# Tuning a nanobody against a NinX family phage protein

The target, a NinX family phage protein from Providencia: MMITVRARELRGKALDWAVIEANGESHREDAYRKHYSEQWEHCGELLEKYCIELSIYEDFYSATRVSTSPRDDSDYPIGHGSNYREAICRFVVLYQLGEEVQIPASLQES

The starting binder, a nanobody: QVQLVESGGGLVQAEGSLRLSCLVSGDVGGMYMEGWYRQAPGKQREFVARIISSGNIKYADSVRGRFTISKDNSKKTLYLQMGSLQPEDTAVYYCRLEGEKSYWGQGTQVTVSS

The predicted pose of the binder on its target:
Amino acid sequence: MMITVRARELRGKALDWAVIEANGESHREDAYRKHYSEQWEHCGELLEKYCIELSIYEDFYSATRVSTSPRDDSDYPIGHGSNYREAICRFVVLYQLGEEVQIPASLQES
Amino acid sequence: QVQLVESGGGLVQAEGSLRLSCLVSGDVGGMYMEGWYRQAPGKQREFVARIISSGNIKYADSVRGRFTISKDNSKKTLYLQMGSLQPEDTAVYYCRLEGEKSYWGQGTQVTVSS
Repeated sequence: MMITVRARELRGKALDWAVIEANGESHREDAYRKHYSEQWEHCGELLEKYCIELSIYEDFYSATRVSTSPRDDSDYPIGHGSNYREAICRFVVLYQLGEEVQIPASLQES
Repeated sequence: QVQLVESGGGLVQAEGSLRLSCLVSGDVGGMYMEGWYRQAPGKQREFVARIISSGNIKYADSVRGRFTISKDNSKKTLYLQMGSLQPEDTAVYYCRLEGEKSYWGQGTQVTVSS
């Protein structure tokens, strides 16, 4: 059973699942072994693949795609999180899947 | 539609003061950071000051002690009080809001004559 959730509210296993979908890995045999939001070695792949820039503030992190132009007119979403892995993962989901995503209801965090 | 509109720029003599305003309109899905940047002719845009959602404020070293950033949430307006202005403060000043994405104003010219 699938439920619709806001990408900006995803965390934990639900967020990891959504990244796997966004990254085009859902057909891989062991895709769900990746813990993008918890493991640097997994999350680091996203930084390079999506050319992500991190901004660090005192109480939150922002992640968005690096502009390749000196003119700052890109229209990329911004992922925000309490740590940089969460921000990066949310950016990837927002960028590839949009503001609302479907996840298995079994992954809903209560 | 989110829009940022700057006002308050102009020509002022050295040691003078100006107050810039940035009116935020539209349905903002979040206000994580609001700030001011400036760009002098032939130079890259540089950071001036910002407030994040917790209320914490940061200034560029070049303006610390002379500029004060503030905001009025009821009016959805961000301010920059600029004092002790010098010719090197001459630039186009932009406000920026970081929410669901980056939003920029069109800029307001500040010119400080000697």

The site combined a target loop running from Tyr57 to Phe60, a stretch from Asp72 to Ser82 with a short strand at His80, and Arg6, Arg8, Leu94 and Glu99. It offered aromatic surfaces, exposed backbone and charges of both signs.

All the structures and binding effects here were calculated, and none was measured. Numbering is sequential along each chain, without an antibody scheme, and residues belong to the binder unless assigned to the target. Each design was compared with the parent, the best sequence up to then, and its substitutions were dropped unless it took over that role.

## 1. p.Tyr32Ala + p.Ser53Pro

Tyr32 in CDR1 rested against target Phe60 and His80, while Ser53 in CDR2 only grazed that phenylalanine. Computed binding went down sharply, and the complex could not be modelled reliably. Losing the aromatic ring or constraining CDR2 with proline could each be responsible.

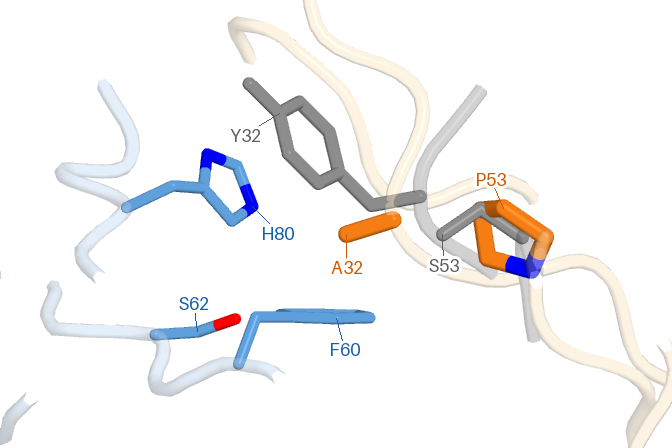
Substitutions p.Tyr32Ala + p.Ser53Pro overlaid on the parent's pose near target Phe60 and His80, with old side chains gray, new ones orange and target residues blue. Here and below, any dashes link polar atoms that lie close in one sampled model; the text follows the consensus of the predictions, so the two can differ.

## 2. p.Tyr32Gln + p.Gly99Trp

Tyr32 again gave up its ring, and Gly99 in CDR3 had been skimming target Ile78 and His80. Predicted affinity was essentially unchanged. Gln32 hardly reached target Phe60, but Met31 moved against that residue and His80, and Trp99 made a backbone hydrogen bond to target His80. These gains may have offset the hydrogen bonds lost at Asn56 and Glu98.

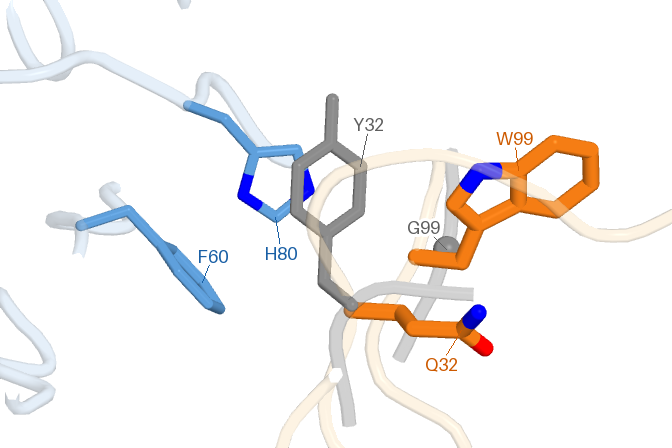
Substitutions p.Tyr32Gln + p.Gly99Trp beside target Phe60 and His80.

## 3. p.Glu98Trp + p.Ser102Leu

In CDR3, Glu98 hydrogen-bonded to target Tyr57, Ser62 and His80 and leaned on Ile78, which Ser102 also brushed. The predicted effect was strongly negative, leaving no trustworthy binding mode. Tryptophan could hardly reproduce that polar network, though leucine may have contributed too.

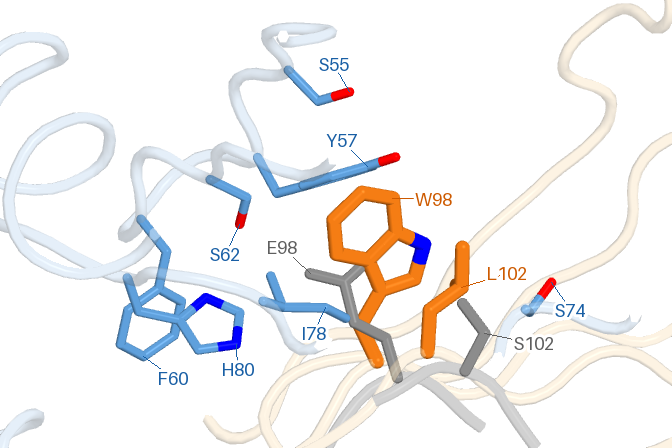
Substitutions p.Glu98Trp + p.Ser102Leu near target Tyr57, Ile78 and His80.

## 4. p.Ser53Thr + p.Glu100Pro

Ser53 lay at the edge of target Phe60. Glu100 in CDR3 contacted target Arg8 and paired its backbone with that of target Ile78. This design badly underperformed in silico, and its placement was uncertain. Proline lacks an amide hydrogen and restricts the chain, so it plausibly disrupted the pairing.

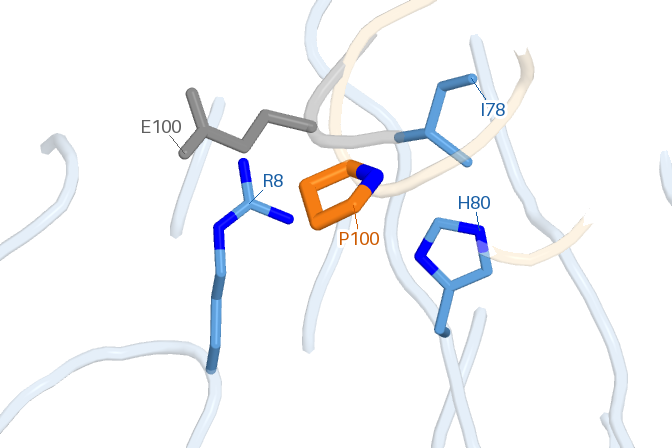
Substitution p.Glu100Pro overlaid on the parent's pose by target Arg8 and Ile78.

## 5. p.Arg50Asn + p.Ser53Thr

These CDR2 positions had only glancing contact with target Tyr57 and Phe60, respectively. Computed binding held steady. Both new residues stayed peripheral, while Ile52 gained contact with target Asp59 and Glu98 with target Tyr57. Threonine's acceptance here added to the suspicion against proline in design 4.

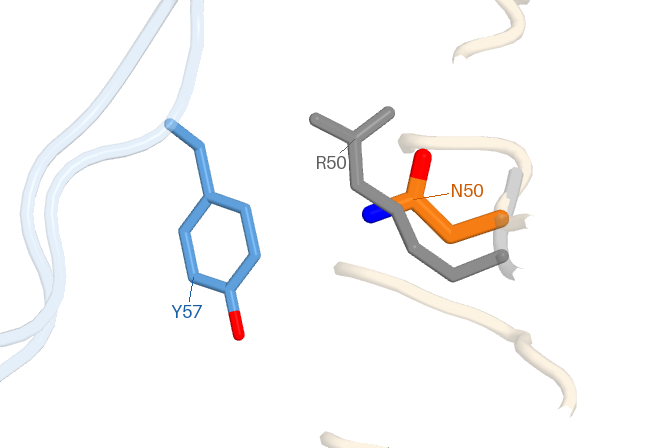
Substitution p.Arg50Asn next to target Tyr57.

## 6. p.Ser54Gly + p.Arg96Gly

Ser54 in CDR2 hydrogen-bonded to target Asp59, and Arg96, at the base of CDR3, just reached target Tyr57. Predicted affinity decreased steeply, with no dependable model of the complex. The missing hydroxyl could matter, as could the flexibility that glycine brings to both loops.

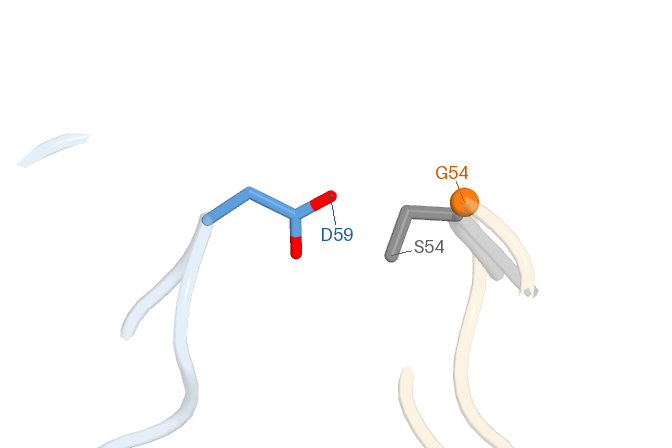
Substitution p.Ser54Gly overlaid on the parent's pose at target Asp59.

## 7. p.Lys101Arg + p.Ser102Asp

Lys101 in CDR3 formed a salt bridge with target Asp75, and Ser102 lightly met target Ile78. The modelled interaction got weaker, and no clear pose emerged. Arginine preserved the positive charge, so its different shape or the new acid beside a hydrophobic residue might explain the loss.

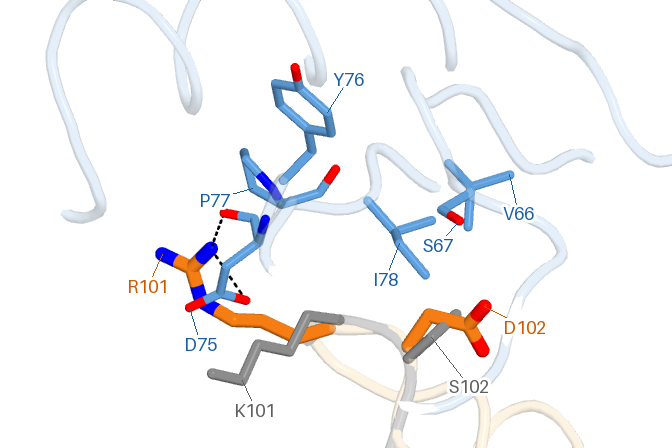
Substitutions p.Lys101Arg + p.Ser102Asp near target Asp75, Tyr76 and Ile78.

## 8. p.Tyr32Phe + p.Arg96Leu

Tyr32 lay against target Phe60 and His80, while Arg96 sat at the fringe of target Tyr57. Computed binding fell a long way, and the binder could not be placed with confidence. Phenylalanine removed only a hydroxyl, and design 2 had tolerated glutamine there, making the loss of Arg96 the likelier cause.

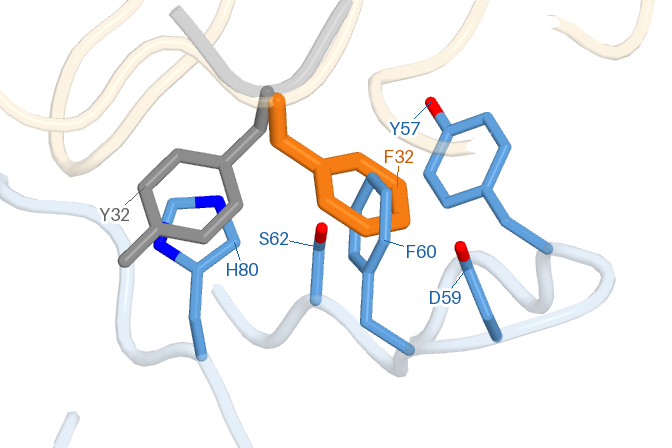
Substitution p.Tyr32Phe overlaid on the parent's pose near target Phe60 and His80.

## 9. p.Met33Val + p.Lys101Tyr

Met33 in CDR1 leaned on target Tyr57, and Lys101 paired with target Asp75. This design outperformed the parent in silico and replaced it.

The pose shifted. Val33 reached both Tyr57 and Phe60 of the target, and Tyr101 traded the salt bridge for contact with target Tyr76 and Pro77 and a hydrogen bond to target Glu99. Met31 took over from Tyr32 at target Phe60 and His80. The Gly99 backbone bonded to target His80, while Asn56 lost its hydrogen bond. Better nonpolar fit probably helped, but neither substitution was tested alone.

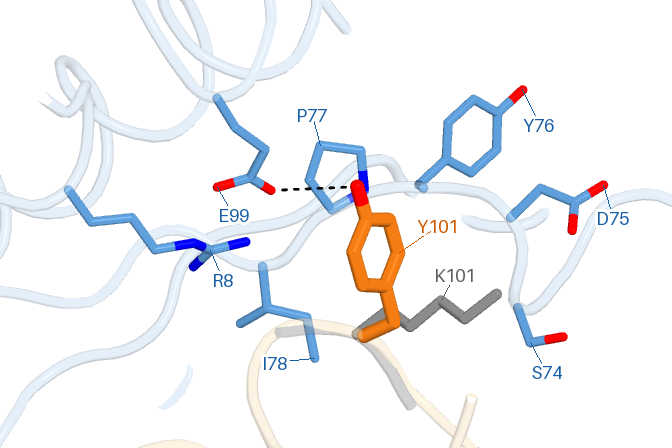
Substitution p.Lys101Tyr among target Asp75, Tyr76, Pro77 and Glu99.

## 10. p.Met31Thr

Met31 in CDR1 now covered target Phe60 and His80, with a backbone hydrogen bond to the latter. The predicted effect was negative. Thr31 made no lasting contact, and although Tyr32 returned to those rings, Gly99 lost its bond to target His80. Threonine was probably too short to stand in for the long, flexible methionine.

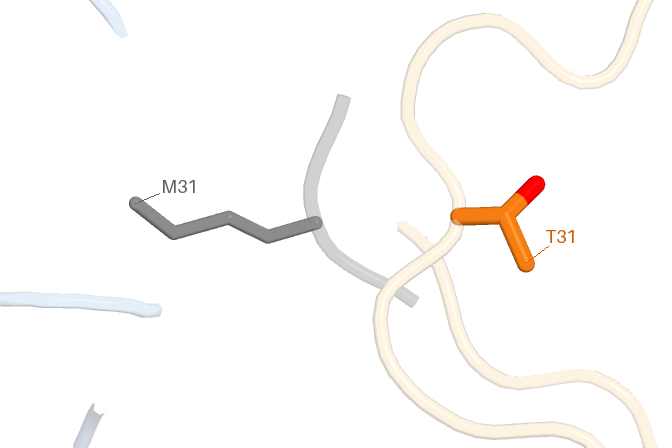
Substitution p.Met31Thr, with the parent overlaid on the new pose and no target residue close enough to draw.

## 11. p.Gly99Asp

Gly99 held target His80 through its backbone alone. Predicted affinity increased, and this design became the parent. Asp99 kept that hydrogen bond and added a salt bridge to target Arg8, while Asp27 in CDR1 gained one to target Arg6. The likely benefit was an acid placed beside a basic patch without sacrificing the backbone contact.

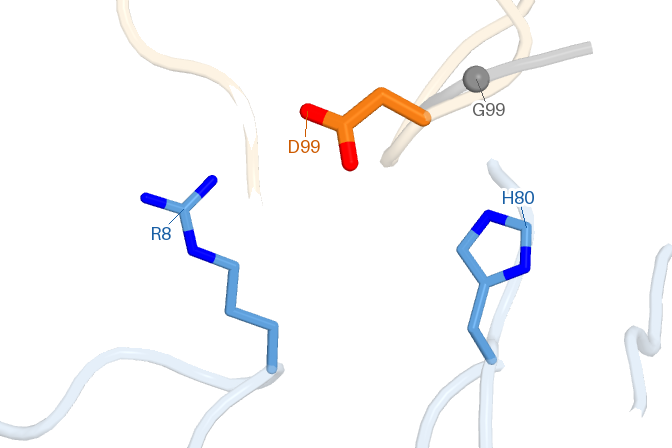
Substitution p.Gly99Asp with target Arg8 and His80.

## 12. p.Ile52Val + p.Arg96Ser

Ile52 in CDR2 nestled against target Tyr57 and Phe60, and Arg96 by now had a salt bridge to target Asp73. The modelled interaction got much weaker, with no convincing pose. Trimming the hydrophobic contact could have hurt, but this was also another steep decline in a design lacking Arg96.

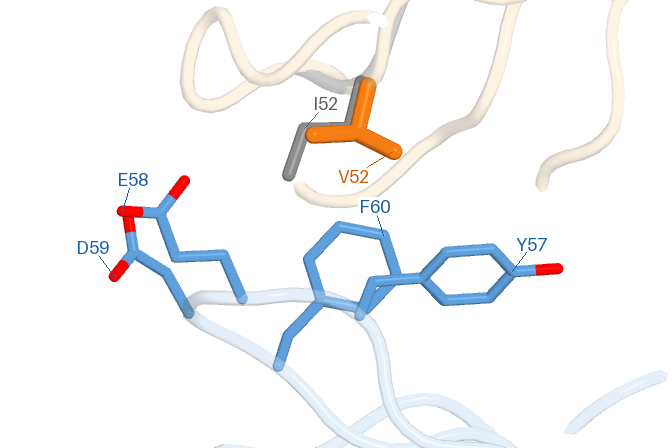
Substitution p.Ile52Val beside target Tyr57 and Phe60.

## 13. p.Glu98Asp + p.Glu100Tyr

Glu98 hydrogen-bonded to target Tyr57 and touched Ile78 and His80. Glu100 formed salt bridges with target Arg6 and Arg8 and contacted Leu94, but sat near the like-charged target Glu99. Computed binding went up, and both substitutions passed into a new parent.

Asp98 retained only the contact with target Ile78. Tyr100 preserved the backbone pairing with that residue, hydrogen-bonded to target Arg8 and lay against Arg8, Leu94 and Glu99, although Tyr101 lost contact with that glutamate. A neutral ring may have relieved repulsion while covering more surface, but Asp98's share could not be separated.

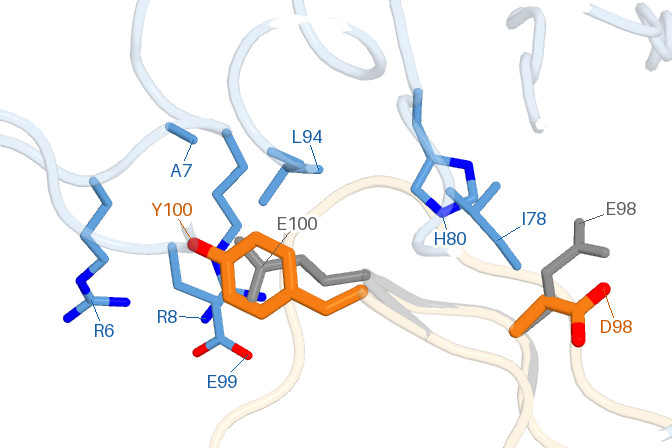
Substitutions p.Glu98Asp + p.Glu100Tyr near target Arg8, Ile78, Leu94 and Glu99.

## 14. p.Tyr32Asn + p.Arg50Lys

Tyr32 and Arg50 only skirted target Phe60 and Tyr57, respectively. The pair underperformed in silico. Asn32 remained marginal and Lys50 had no persistent contact. Val33 also lost target Phe60, and Tyr100 its hydrogen bond to target Arg8, suggesting an indirect effect on how the loops sat.

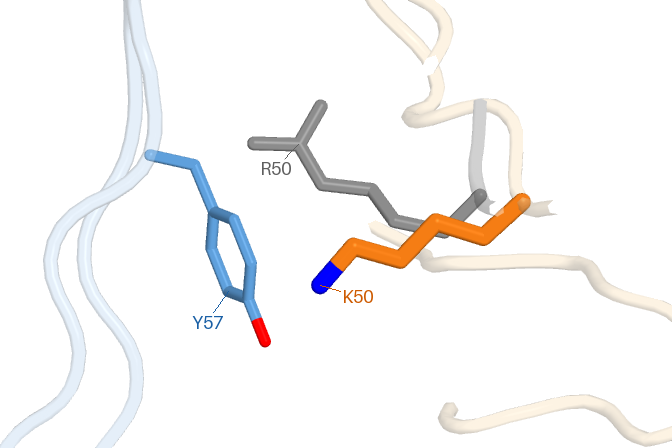
Substitution p.Arg50Lys near target Tyr57.

## 15. p.Ser102Val

Ser102 made only faint contact with target Ile78. Predicted affinity dropped heavily, and the docking became unreliable. So slight a contact does not explain this. With leucine and aspartate also appearing in weaker designs, CDR3 may depend on a small residue here for its shape.

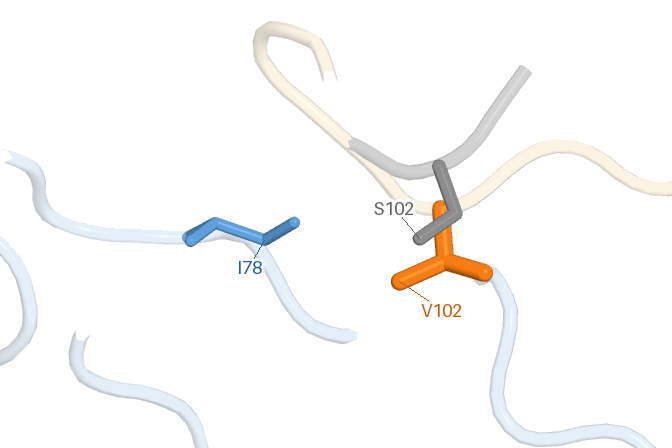
Substitution p.Ser102Val beside target Ile78.

## 16. p.Ser54Lys + p.Ser102Val

Ser54 hydrogen-bonded to target Asp59, and Ser102 bordered target Ile78. The predicted effect was large and negative. Lys54 touched the aspartate without forming a salt bridge, Val102 stayed peripheral, and Asp27 lost a salt bridge it had with target Arg8. Valine alone had been costly, so lysine's own effect remained unclear.

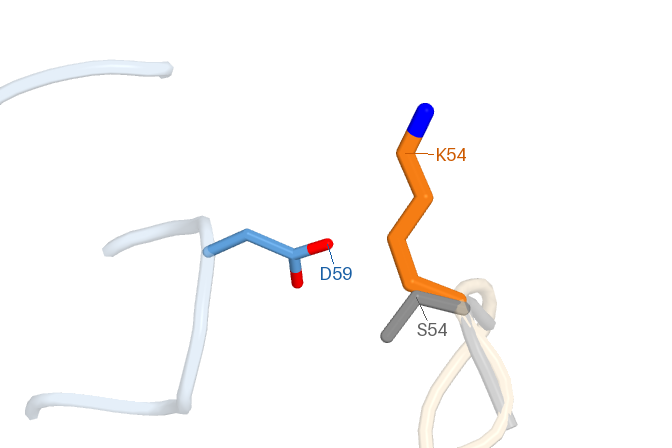
Substitution p.Ser54Lys against target Asp59.

## 17. p.Gly29Ser

Gly29 in CDR1 was just within reach of target Arg8. Computed binding went down markedly. Ser29 added no real contact, and the salt bridge from Asp27 to that arginine disappeared. Glycine may permit a loop conformation that aims Asp27 at the target.

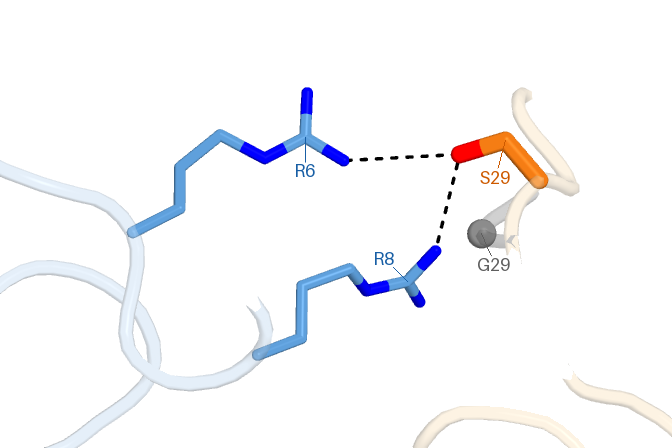
Substitution p.Gly29Ser near target Arg6 and Arg8.

## 18. p.Glu34Leu + p.Asn56Thr

Glu34 in CDR1 had no regular partner on the target, while Asn56 in CDR2 rested on target Glu58. In silico, this design underperformed by a wide margin. Thr56 gained a hydrogen bond to that glutamate, and Leu34 stayed out of contact. However, Tyr32 displaced Met31 from target Phe60 and His80, and Asp27 let go of target Arg8. This CDR1 rearrangement probably outweighed the new bond.

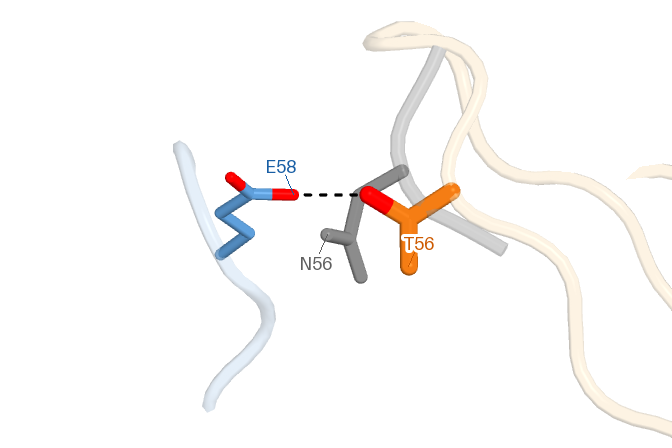
Substitution p.Asn56Thr next to target Glu58.

## 19. p.Gly55Asp

Gly55 in CDR2 did not consistently touch the target. The modelled interaction became far weaker. Asp55 found no partner, and its neighbours Ser54 and Asn56 lost their hold on target Asp59 and Glu58. The new acid may have been repelled by those residues, or it may have distorted a turn that needed glycine.

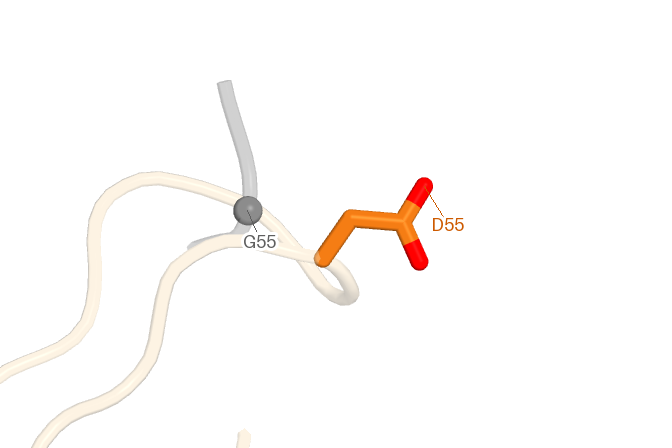
Substitution p.Gly55Asp, with the parent overlaid on the new pose and no target residue close enough to draw.

## What this target wants from a binder

The best sequence was design 13: QVQLVESGGGLVQAEGSLRLSCLVSGDVGGMYVEGWYRQAPGKQREFVARIISSGNIKYADSVRGRFTISKDNSKKTLYLQMGSLQPEDTAVYYCRLDDYYSYWGQGTQVTVSS

It carried p.Met33Val + p.Glu98Asp + p.Gly99Asp + p.Glu100Tyr + p.Lys101Tyr. Its predicted affinity was far above that of the start, though confidence in the modelled interface was only moderate.

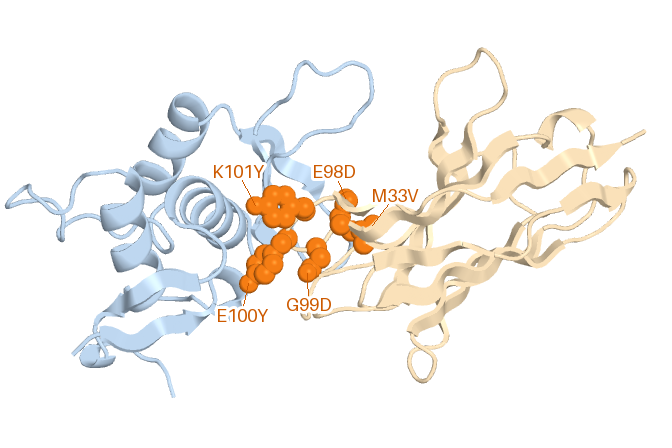
The final complex, with the target pale blue, the binder pale orange and side chains that differ from the start as orange spheres.

The predictions favored a CDR3 whose backbone bonded to target Ile78 and His80 through positions 100 and 99. Around that anchor they favored acids at 27 and 99 facing target Arg6 and Arg8, Tyr100 over target Arg8 and Leu94, and Tyr101 along target Asp75 to Pro77. Single substitutions supported Asp99 and Met31, whereas the tyrosines arrived in pairs of changes.

Target Tyr57 and Phe60 were best matched by the hydrophobic set of Met31, Val33 and Ile52, with the polar Ser54 and Asn56 meeting target Asp59 and Glu58. Arg96, finally paired with target Asp72, looked worth keeping, although it was never changed alone.

The predictions argued against threonine at 31, valine at 102 and, less directly, proline or bulk that disturbs the CDR3 anchor at 100 or 98, respectively. They also favored leaving Gly29 and Gly55 in place, since residues that scarcely met the target appeared to position those that did.